# Mutating a nanobody against a GIY-YIG domain-containing protein

The target was a GIY-YIG domain-containing protein from Bacteria candidate phyla: MEEQIYAVYIMTNFENTTLYTGFSSQLKQRIWQHKQKLVPGFTQKYNLTKLVYFEVGDDYDSTLAREKQIKAGSRADKIKLIESKNPKWLDFYDEL

The starting nanobody, numbered sequentially rather than by an antibody scheme: EVQLVESGGGLVQAGGSLRLSCVASGISLEGSELAWYRQPPGNERDWVATIKDDETLYADSVKGRFTVSRDNAKNTLYLQMNSLEPEDTATYYCWDEGLDIWGQGTLVTVSS

Predicted complex (target, then binder):
Amino acid sequence: MEEQIYAVYIMTNFENTTLYTGFSSQLKQRIWQHKQKLVPGFTQKYNLTKLVYFEVGDDYDSTLAREKQIKAGSRADKIKLIESKNPKWLDFYDEL
Amino acid sequence: EVQLVESGGGLVQAGGSLRLSCVASGISLEGSELAWYRQPPGNERDWVATIKDDETLYADSVKGRFTVSRDNAKNTLYLQMNSLEPEDTATYYCWDEGLDIWGQGTLVTVSS
């Protein structure tokens, strides 16, 4: 039986100036949609196409709570989190 | 067990108003990125509005006439539609972006 996987993620623009925290049950497909600008929404509005951070979990409530925790953090908090695993600010999409 | 259920559709004359509801069960709408879409008869599904936290976005065709809102205590997403036009005739769907789940839709018919 396949378990449902949830992810919390951070998207940014090319210049790393705007950070967006999101949640998804299908991370790869969702990031692809953001990169193609196929879905109207906040990532399309702010041109956010680079995936710079993600965490996965198998529990909806705890993963959503983690997203809320990251979203509530300061910009500096988010930068520290990103750079802890992605110091070069690479696009992790190709690694999905 | 996870469901989104729309309601509030019906027949209304041009210039009228309707409020659509989307009740969630099995998930929380608080903090989620949520959207309304509509599918006119014989056409593709069109984006209408999106809400996340305190921010909202609207399609140009509905801006100023439609308002999206959320009541976290009732776990319900709303779409207030004012100054309705025949071109607003469609089946309206709510969508949870993160989970990629849709409701069954509610039909709105605007007669001239």
């Amino acid at each position: 039986m396949e378990e449902q996987i949830y992810a919390v993620y951070i998207m940014t623009n090319f210049e790393n100036t705007t950070l967006y925290t999101g949640f998804s049950s299908q991370l790869k497909q969702r990031i692809w949609q953001h990169k193609q600008k196929l879905v109207p929404g906040f990532t399309q509005k702010y041109n956010l196409t680079k995936l710079v951070y993600f965490e996965v979990g198998d529990d909806y409530d705890s993963t959503l709570a983690r997203e809320k925790q990251i979203k509530a953090g300061s910009r500096a908090d988010k930068i520290k989190l990103i750079e802890s695993k992605n110091p070069k600010w690479l696009d992790f999409y190709d690694e999905l | 067990e996870v469901q989104l259920v729309e309601s509030g559709g019906g027949l209304v004359q041009a210039g009228g108003s309707l409020r659509l509801s989307c009740v969630a069960s099995g998930i929380s709408l608080e903090g989620s990125e949520l959207a309304w879409y509509r599918q006119p008869p014989g056409n593709e599904r069109d984006w209408v509005a999106t809400i996340k936290d305190d921010e909202t976005l609207y399609a140009d065709s509905v801006k100023g006439r439609f308002t999206v809102s959320r009541d976290n205590a009732k776990n319900t997403l709303y779409l207030q539609m004012n100054s309705l036009e025949p071109e607003d005739t469609a089946t309206y769907y709510c969508w949870d972006e993160g989970l990629d789940i849709w409701g069954q839709g509610t039909l709105v018919t605007v007669s001239s």

Every structure and outcome here was computed, and none was measured.

## Tyrosine in place of Trp95

This CDR3 mutation was predicted to impair binding severely. The binder's Trp95 had rested against target Arg30 and Val39, and with tyrosine the nanobody could not be placed reliably. The broader tryptophan ring probably covered that patch better.

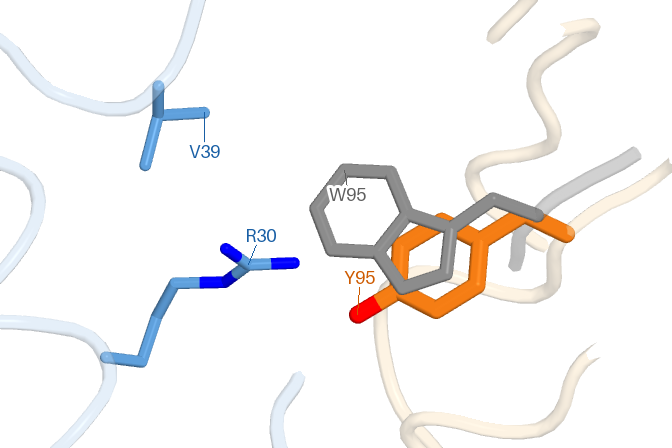
Tyrosine (orange) in place of binder Trp95 (gray), with target Arg30 and Val39 (blue). Only one of the repeated predictions is pictured each time, with dashes for its possible hydrogen bonds; a bond that most other predictions lack is treated as absent in the text.

## Tryptophan in place of Glu30, tyrosine in place of Ile51 and of Glu97

Predicted affinity was lower than for the starting design. The binder's Trp30 packed against target Lys68, and position 51 stayed peripheral. In CDR3, Tyr97 reached target His34 and Val39 but gave up the salt bridge to Arg30, which also lost its contact with binder Trp95. The added packing may not have repaid those losses.

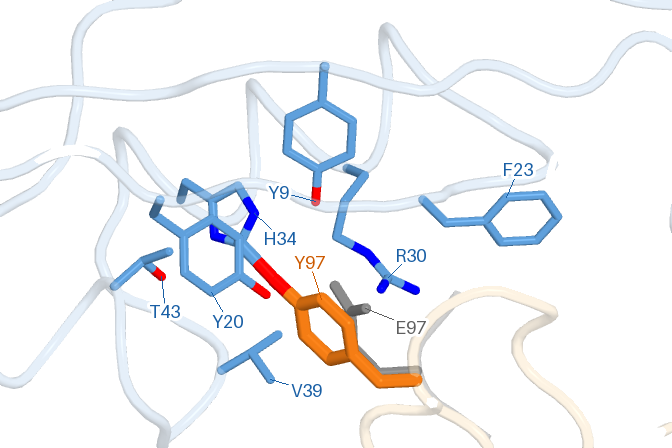
Tyrosine in place of Glu97, with target Arg30, His34 and Val39.

## Serine in place of Gly31

Predicted binding was improved, and this mutant became the best design so far. The CDR1 glycine had offered only a backbone hydrogen bond to target Lys71. Serine kept it, hydrogen-bonded to Glu67 and packed against Lys68 on the same target helix. A small hydroxyl side chain apparently suited this charged surface.

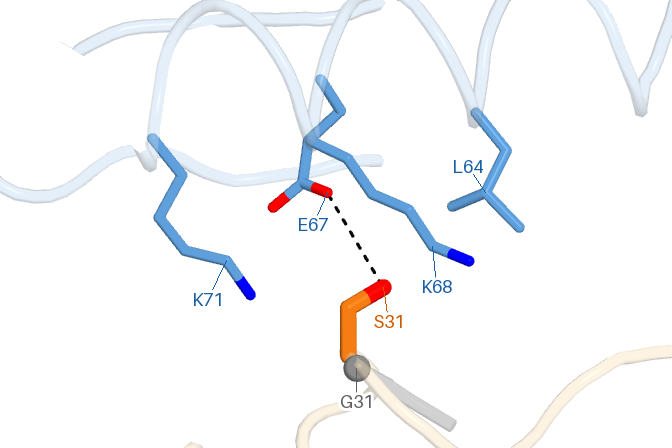
Serine in place of Gly31, with target Glu67, Lys68 and Lys71.

## Tryptophan in place of Glu33, valine in place of Thr56, phenylalanine in place of Leu99

This mutant was predicted to bind far worse than the Ser31 design, and gave no dependable complex. The binder's Glu33 had hydrogen-bonded to target Tyr20 and the Phe42 backbone, while binder Leu99 lay against target Tyr6, Phe23 and Tyr60. Extra bulk at these sites seemed a likelier cause than the change at peripheral Thr56.

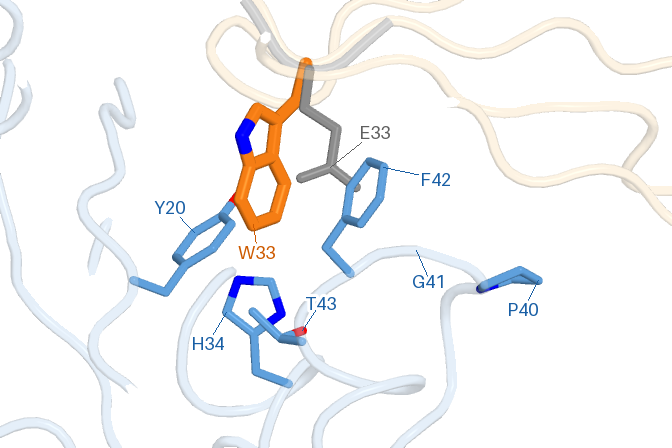
Tryptophan in place of Glu33, laid onto the earlier pose, with target Tyr20 and Phe42.

## Glutamate in place of Ile27 and of Ser31, serine in place of Thr56

Predicted binding was greatly reduced, leaving the nanobody's position uncertain. In CDR1, Ile27 had packed against target Tyr60, and Ser31 had bonded to target Glu67. The glutamates may have spoiled a hydrophobic contact and set two negative charges side by side.

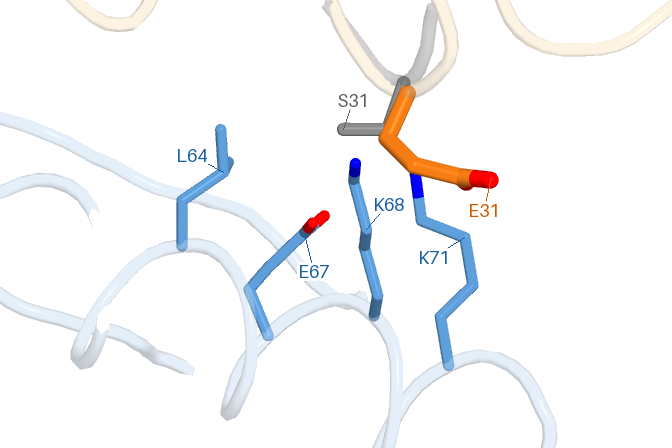
Glutamate in place of Ser31, with target Glu67, Lys68 and Lys71.

## Threonine in place of Ser28

Predicted binding was essentially unchanged, and serine was retained. Either residue bonded to target Tyr60 through the CDR1 backbone, which probably explained why an extra methyl group mattered little.

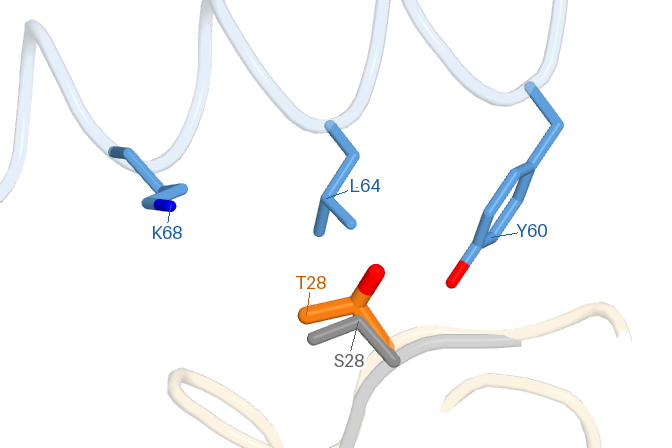
Threonine in place of Ser28, with target Tyr60, Leu64 and Lys68.

## Tyrosine in place of Asp53, aspartate in place of Glu55, glycine in place of Leu57

Together these CDR2 mutations were predicted to diminish binding sharply, and no trustworthy arrangement emerged. The binder's Asp53 had formed a salt bridge with target Lys71, its Glu55 had bonded to target Tyr46, and its Leu57 had covered target Gly41, Phe42 and Lys45. Removing the charge pair and the leucine side chain plausibly cost the most.

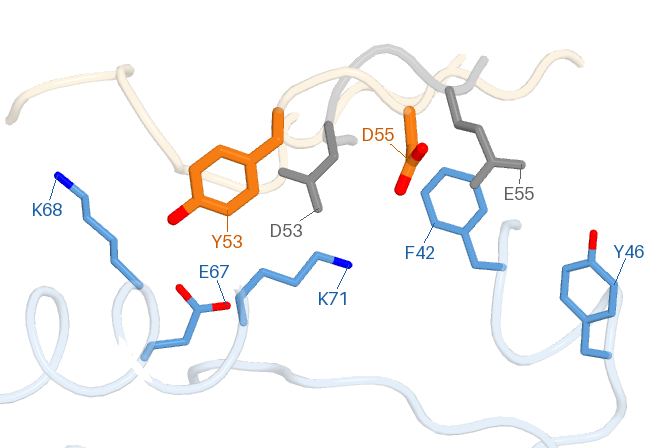
Aspartate in place of Glu55 and tyrosine in place of Asp53, with target Phe42, Tyr46 and Lys71.

## Serine in place of Glu30, arginine in place of Lys52, aspartate in place of Glu55

This combination was predicted to boost binding, and all three mutations joined Ser31 in the best design so far. In CDR1, position 30 traded a salt bridge with target Lys68 for packing against target Phe23, whose backbone gained a hydrogen bond from binder Ser32.

In CDR2, Arg52 kept lysine's packing against target Tyr20 and Phe42 and its bond to the Thr21 backbone, but lost the Tyr20 hydrogen bond and lay near the target's like-charged Lys71. The binder's Asp55 still touched target Phe42 but no longer bonded to Tyr46, and binder Leu99 left target Tyr6 and Phe23. A closer fit of CDR1 to the target strand may have outweighed these losses, although no mutation was tested alone.

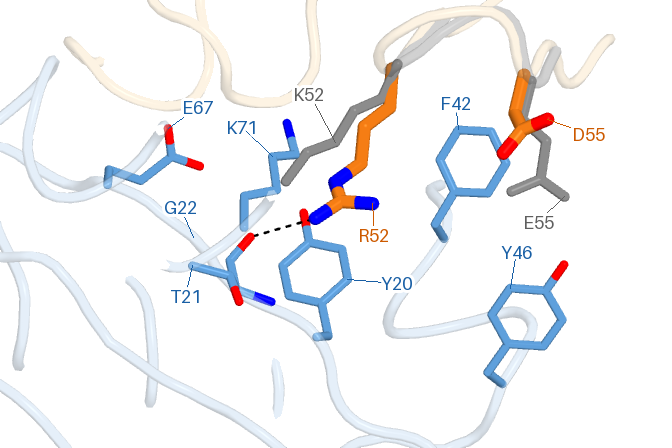
Arginine in place of Lys52 and aspartate in place of Glu55, with target Tyr20, Thr21, Phe42 and Tyr46.

## Phenylalanine in place of Ser28, tryptophan in place of Ser30, serine in place of Asp100

Against the updated design, predicted affinity was lower. The binder's Trp30 gained a backbone bond to target Lys68, but CDR1 lost hydrogen bonds to target Tyr60, Glu67 and Phe23. In CDR3, position 100 switched its bond from target Gln26 to Arg30. The two large rings may have unseated CDR1.

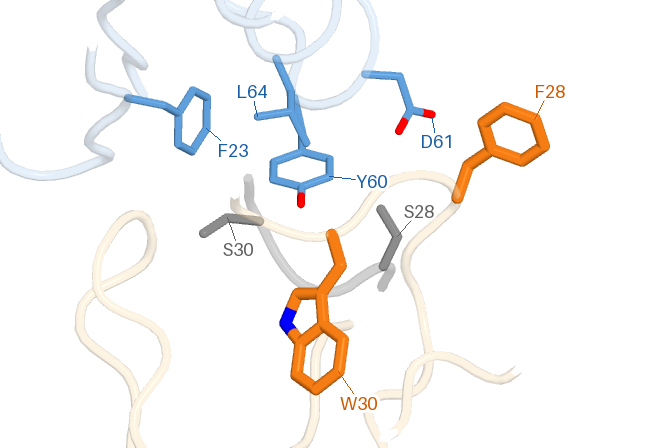
Tryptophan in place of Ser30 and phenylalanine in place of Ser28, with target Phe23, Tyr60 and Asp61.

## Threonine in place of Ser28, aspartate in place of Glu97, glycine in place of Asp100

The mutant was predicted to bind worse. Its Asp97 preserved the salt bridge to target Arg30, but its Gly100 lacked the bond to target Gln26, and its Trp95 came away from target Val39. Since Thr28 had been neutral earlier, the CDR3 mutations were the likelier cause.

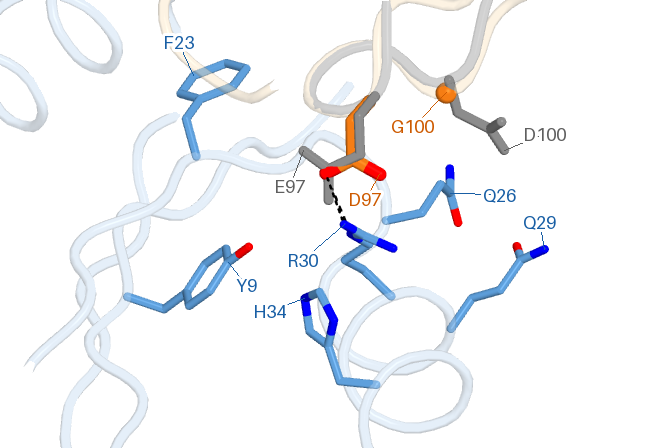
Aspartate in place of Glu97 and glycine in place of Asp100, with target Gln26 and Arg30.

## Arginine in place of Ser31, histidine in place of Gly98, glutamate in place of Asp100

Predicted affinity was much lower, with no credible bound structure. The binder's Gly98 had bonded backbone to backbone with target Ser25, while its Ser31 and Asp100 bonded to target Glu67 and Gln26. Larger side chains may not have fitted at such close approaches.

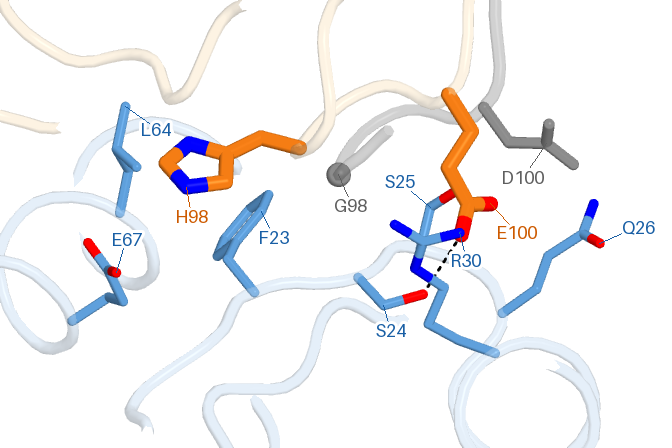
Histidine in place of Gly98 and glutamate in place of Asp100, with target Ser25, Gln26 and Arg30.

## Tryptophan in place of Arg52, glutamate in place of Asp53, arginine in place of Leu57

These mutations were predicted to impair binding greatly, and the new contacts could not be established. The binder's Arg52 and Leu57 had both packed against target Phe42, while its Asp53 paired with target Lys71. Glutamate preserved that charge, so altered shape in CDR2, or a charge replacing leucine, may have been responsible.

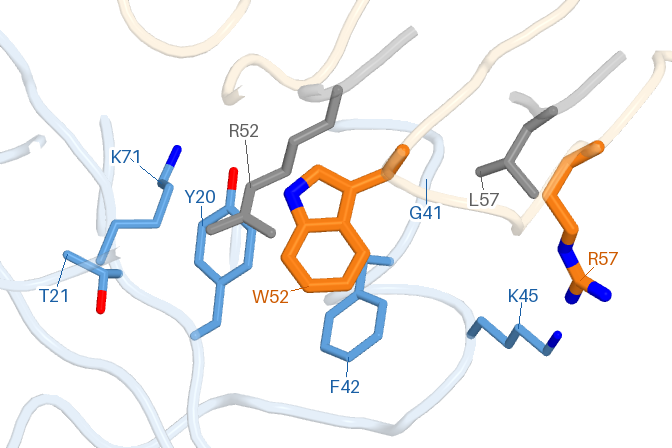
Tryptophan in place of Arg52 and arginine in place of Leu57, with target Tyr20, Phe42 and Lys45.

## Aspartate in place of Ser28, phenylalanine in place of Ser32, glycine in place of Glu97

Predicted binding was strongly reduced. The binder's Phe32 found hydrophobic partners in target Phe23, Tyr60 and Leu64, yet CDR1 lost hydrogen bonds to target Tyr60, Glu67 and the backbones of Phe23 and Phe42. In CDR3, Gly97 gave up the salt bridge to target Arg30. New packing again seemed a poor exchange for polar contacts.

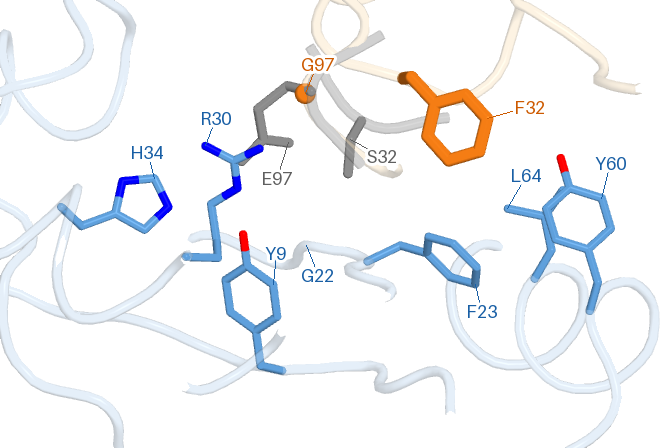
Glycine in place of Glu97 and phenylalanine in place of Ser32, with target Phe23, Arg30 and Tyr60.

## Phenylalanine in place of Leu57

This mutation alone made predicted affinity far lower. Like leucine, the ring touched target Gly41, Phe42 and Lys45, but binder Glu33 and Thr50 stopped packing against Phe42, and binder Ser31 left target Lys68. New contacts with target Tyr20, His34 and Arg30 did not compensate. The larger residue probably shifted the surrounding interface.

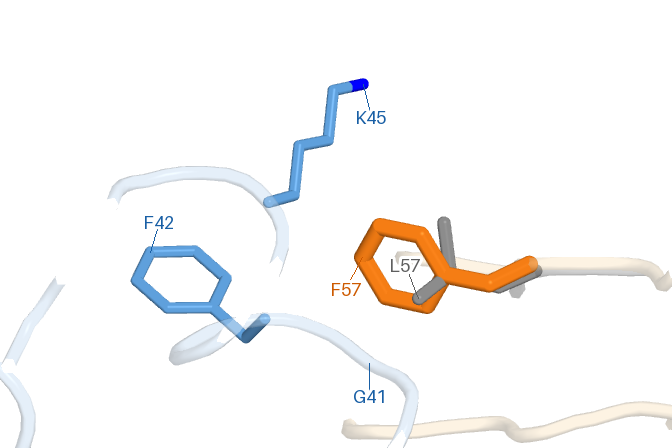
Phenylalanine in place of Leu57, with target Gly41, Phe42 and Lys45.

## Valine in place of Asp55

The valine mutant was predicted to bind much worse. Both residues touched target Phe42, so the contacts did not explain the result. The negative charge may have mattered, or branched valine may have strained CDR2.

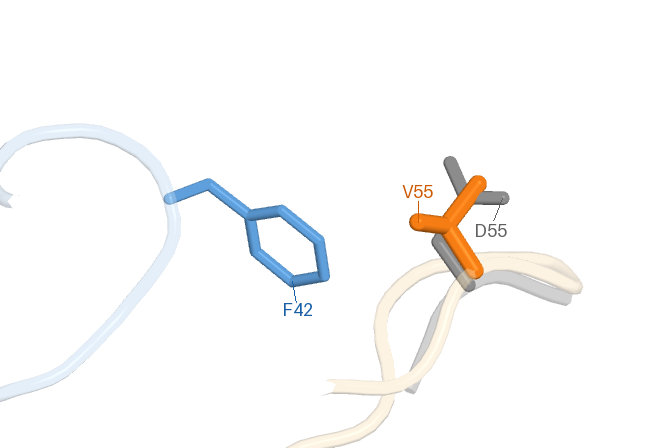
Valine in place of Asp55, with target Phe42.

## Tyrosine in place of Ile27, asparagine in place of Arg52, valine in place of Gly98

This set was predicted to diminish binding heavily, and the modelled complex was unreliable. The binder's Asn52 was probably too short to reproduce arginine's contacts with target Tyr20, Thr21 and Phe42. Its Tyr27 and Val98 may also have crowded target Tyr60 and Ser25, respectively.

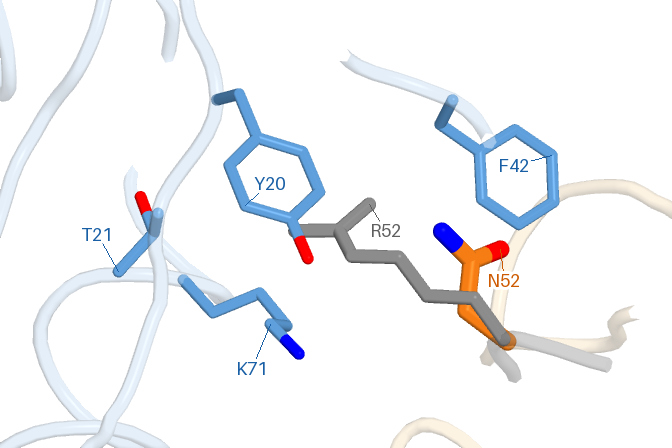
Asparagine in place of Arg52, with target Tyr20, Thr21 and Phe42.

## Tyrosine in place of Arg52 and of Glu97, alanine in place of Leu57

Predicted affinity was far lower, and no convincing placement was found. The mutations removed the acid that paired with target Arg30 and changed two side chains that packed against target Phe42. Any of the three could have contributed.

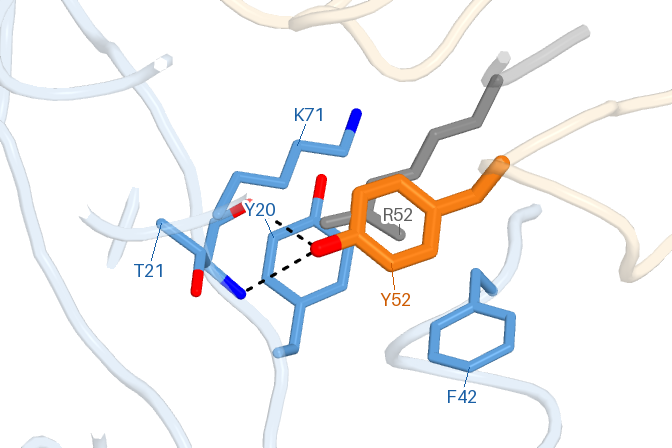
Tyrosine in place of Arg52, with target Tyr20, Thr21 and Phe42.

## Serine in place of Asp53, asparagine in place of Asp55, arginine in place of Asp100

Replacing these aspartates was predicted to impair binding severely, leaving the bound geometry unresolved. They had contacted target Lys71, Phe42 and Gln26, respectively. A more positive binder probably suited the target's Lys71 and Arg30 poorly.

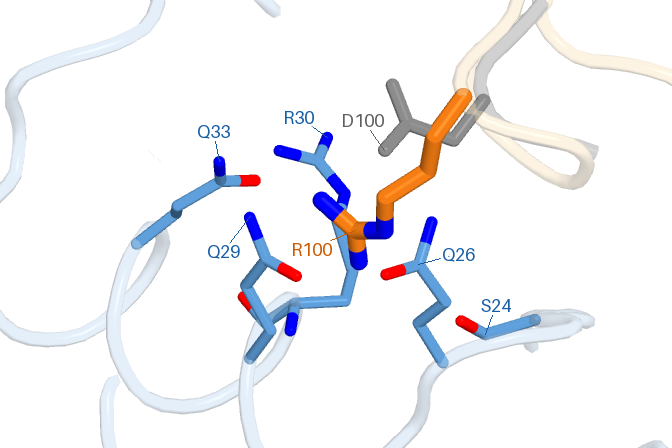
Arginine in place of Asp100, laid onto the earlier pose, with target Gln26 and Arg30.

## The overall best design and what the target favored

The best design carried serine in place of Glu30 and of Gly31, arginine in place of Lys52, and aspartate in place of Glu55: EVQLVESGGGLVQAGGSLRLSCVASGISLSSSELAWYRQPPGNERDWVATIRDDDTLYADSVKGRFTVSRDNAKNTLYLQMNSLEPEDTATYYCWDEGLDIWGQGTLVTVSS

It was predicted to bind far better than the starting nanobody, with moderate confidence in the modelled interface.

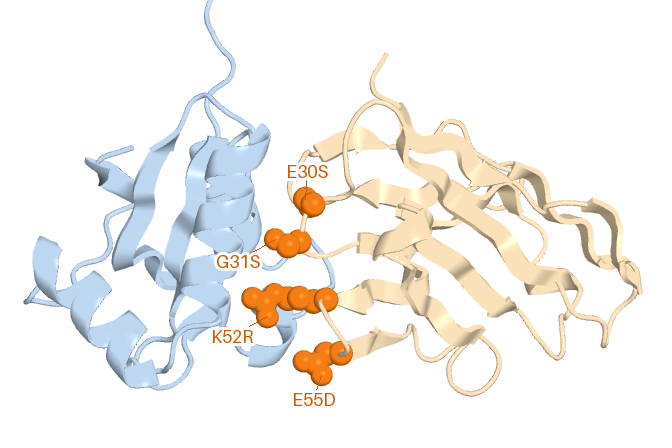
The final complex, with the target pale blue, the binder pale orange and the mutated side chains as orange spheres.

In CDR1, the predictions favored small polar residues at positions 30 to 32, facing target Phe23 and Glu67, with the clearest evidence for Ser31. Around target Tyr20 and Phe42, they favored the binder's acidic Glu33 and Asp55, long basic Arg52 and aliphatic Leu57. Acids at binder positions 53, 97 and 100 met target Lys71, Arg30 and Gln26. CDR3 did best with a broad Trp95 against target Arg30 and Val39, and a compact Gly98 beside target Ser25.

The predictions disfavored tyrosine at binder position 95, valine at 55 and phenylalanine at 57, each tested alone. Less directly, the combined mutants argued against crowding CDR1, removing the acids that met Arg30 and Lys71, and exchanging hydrogen bonds for aromatic bulk.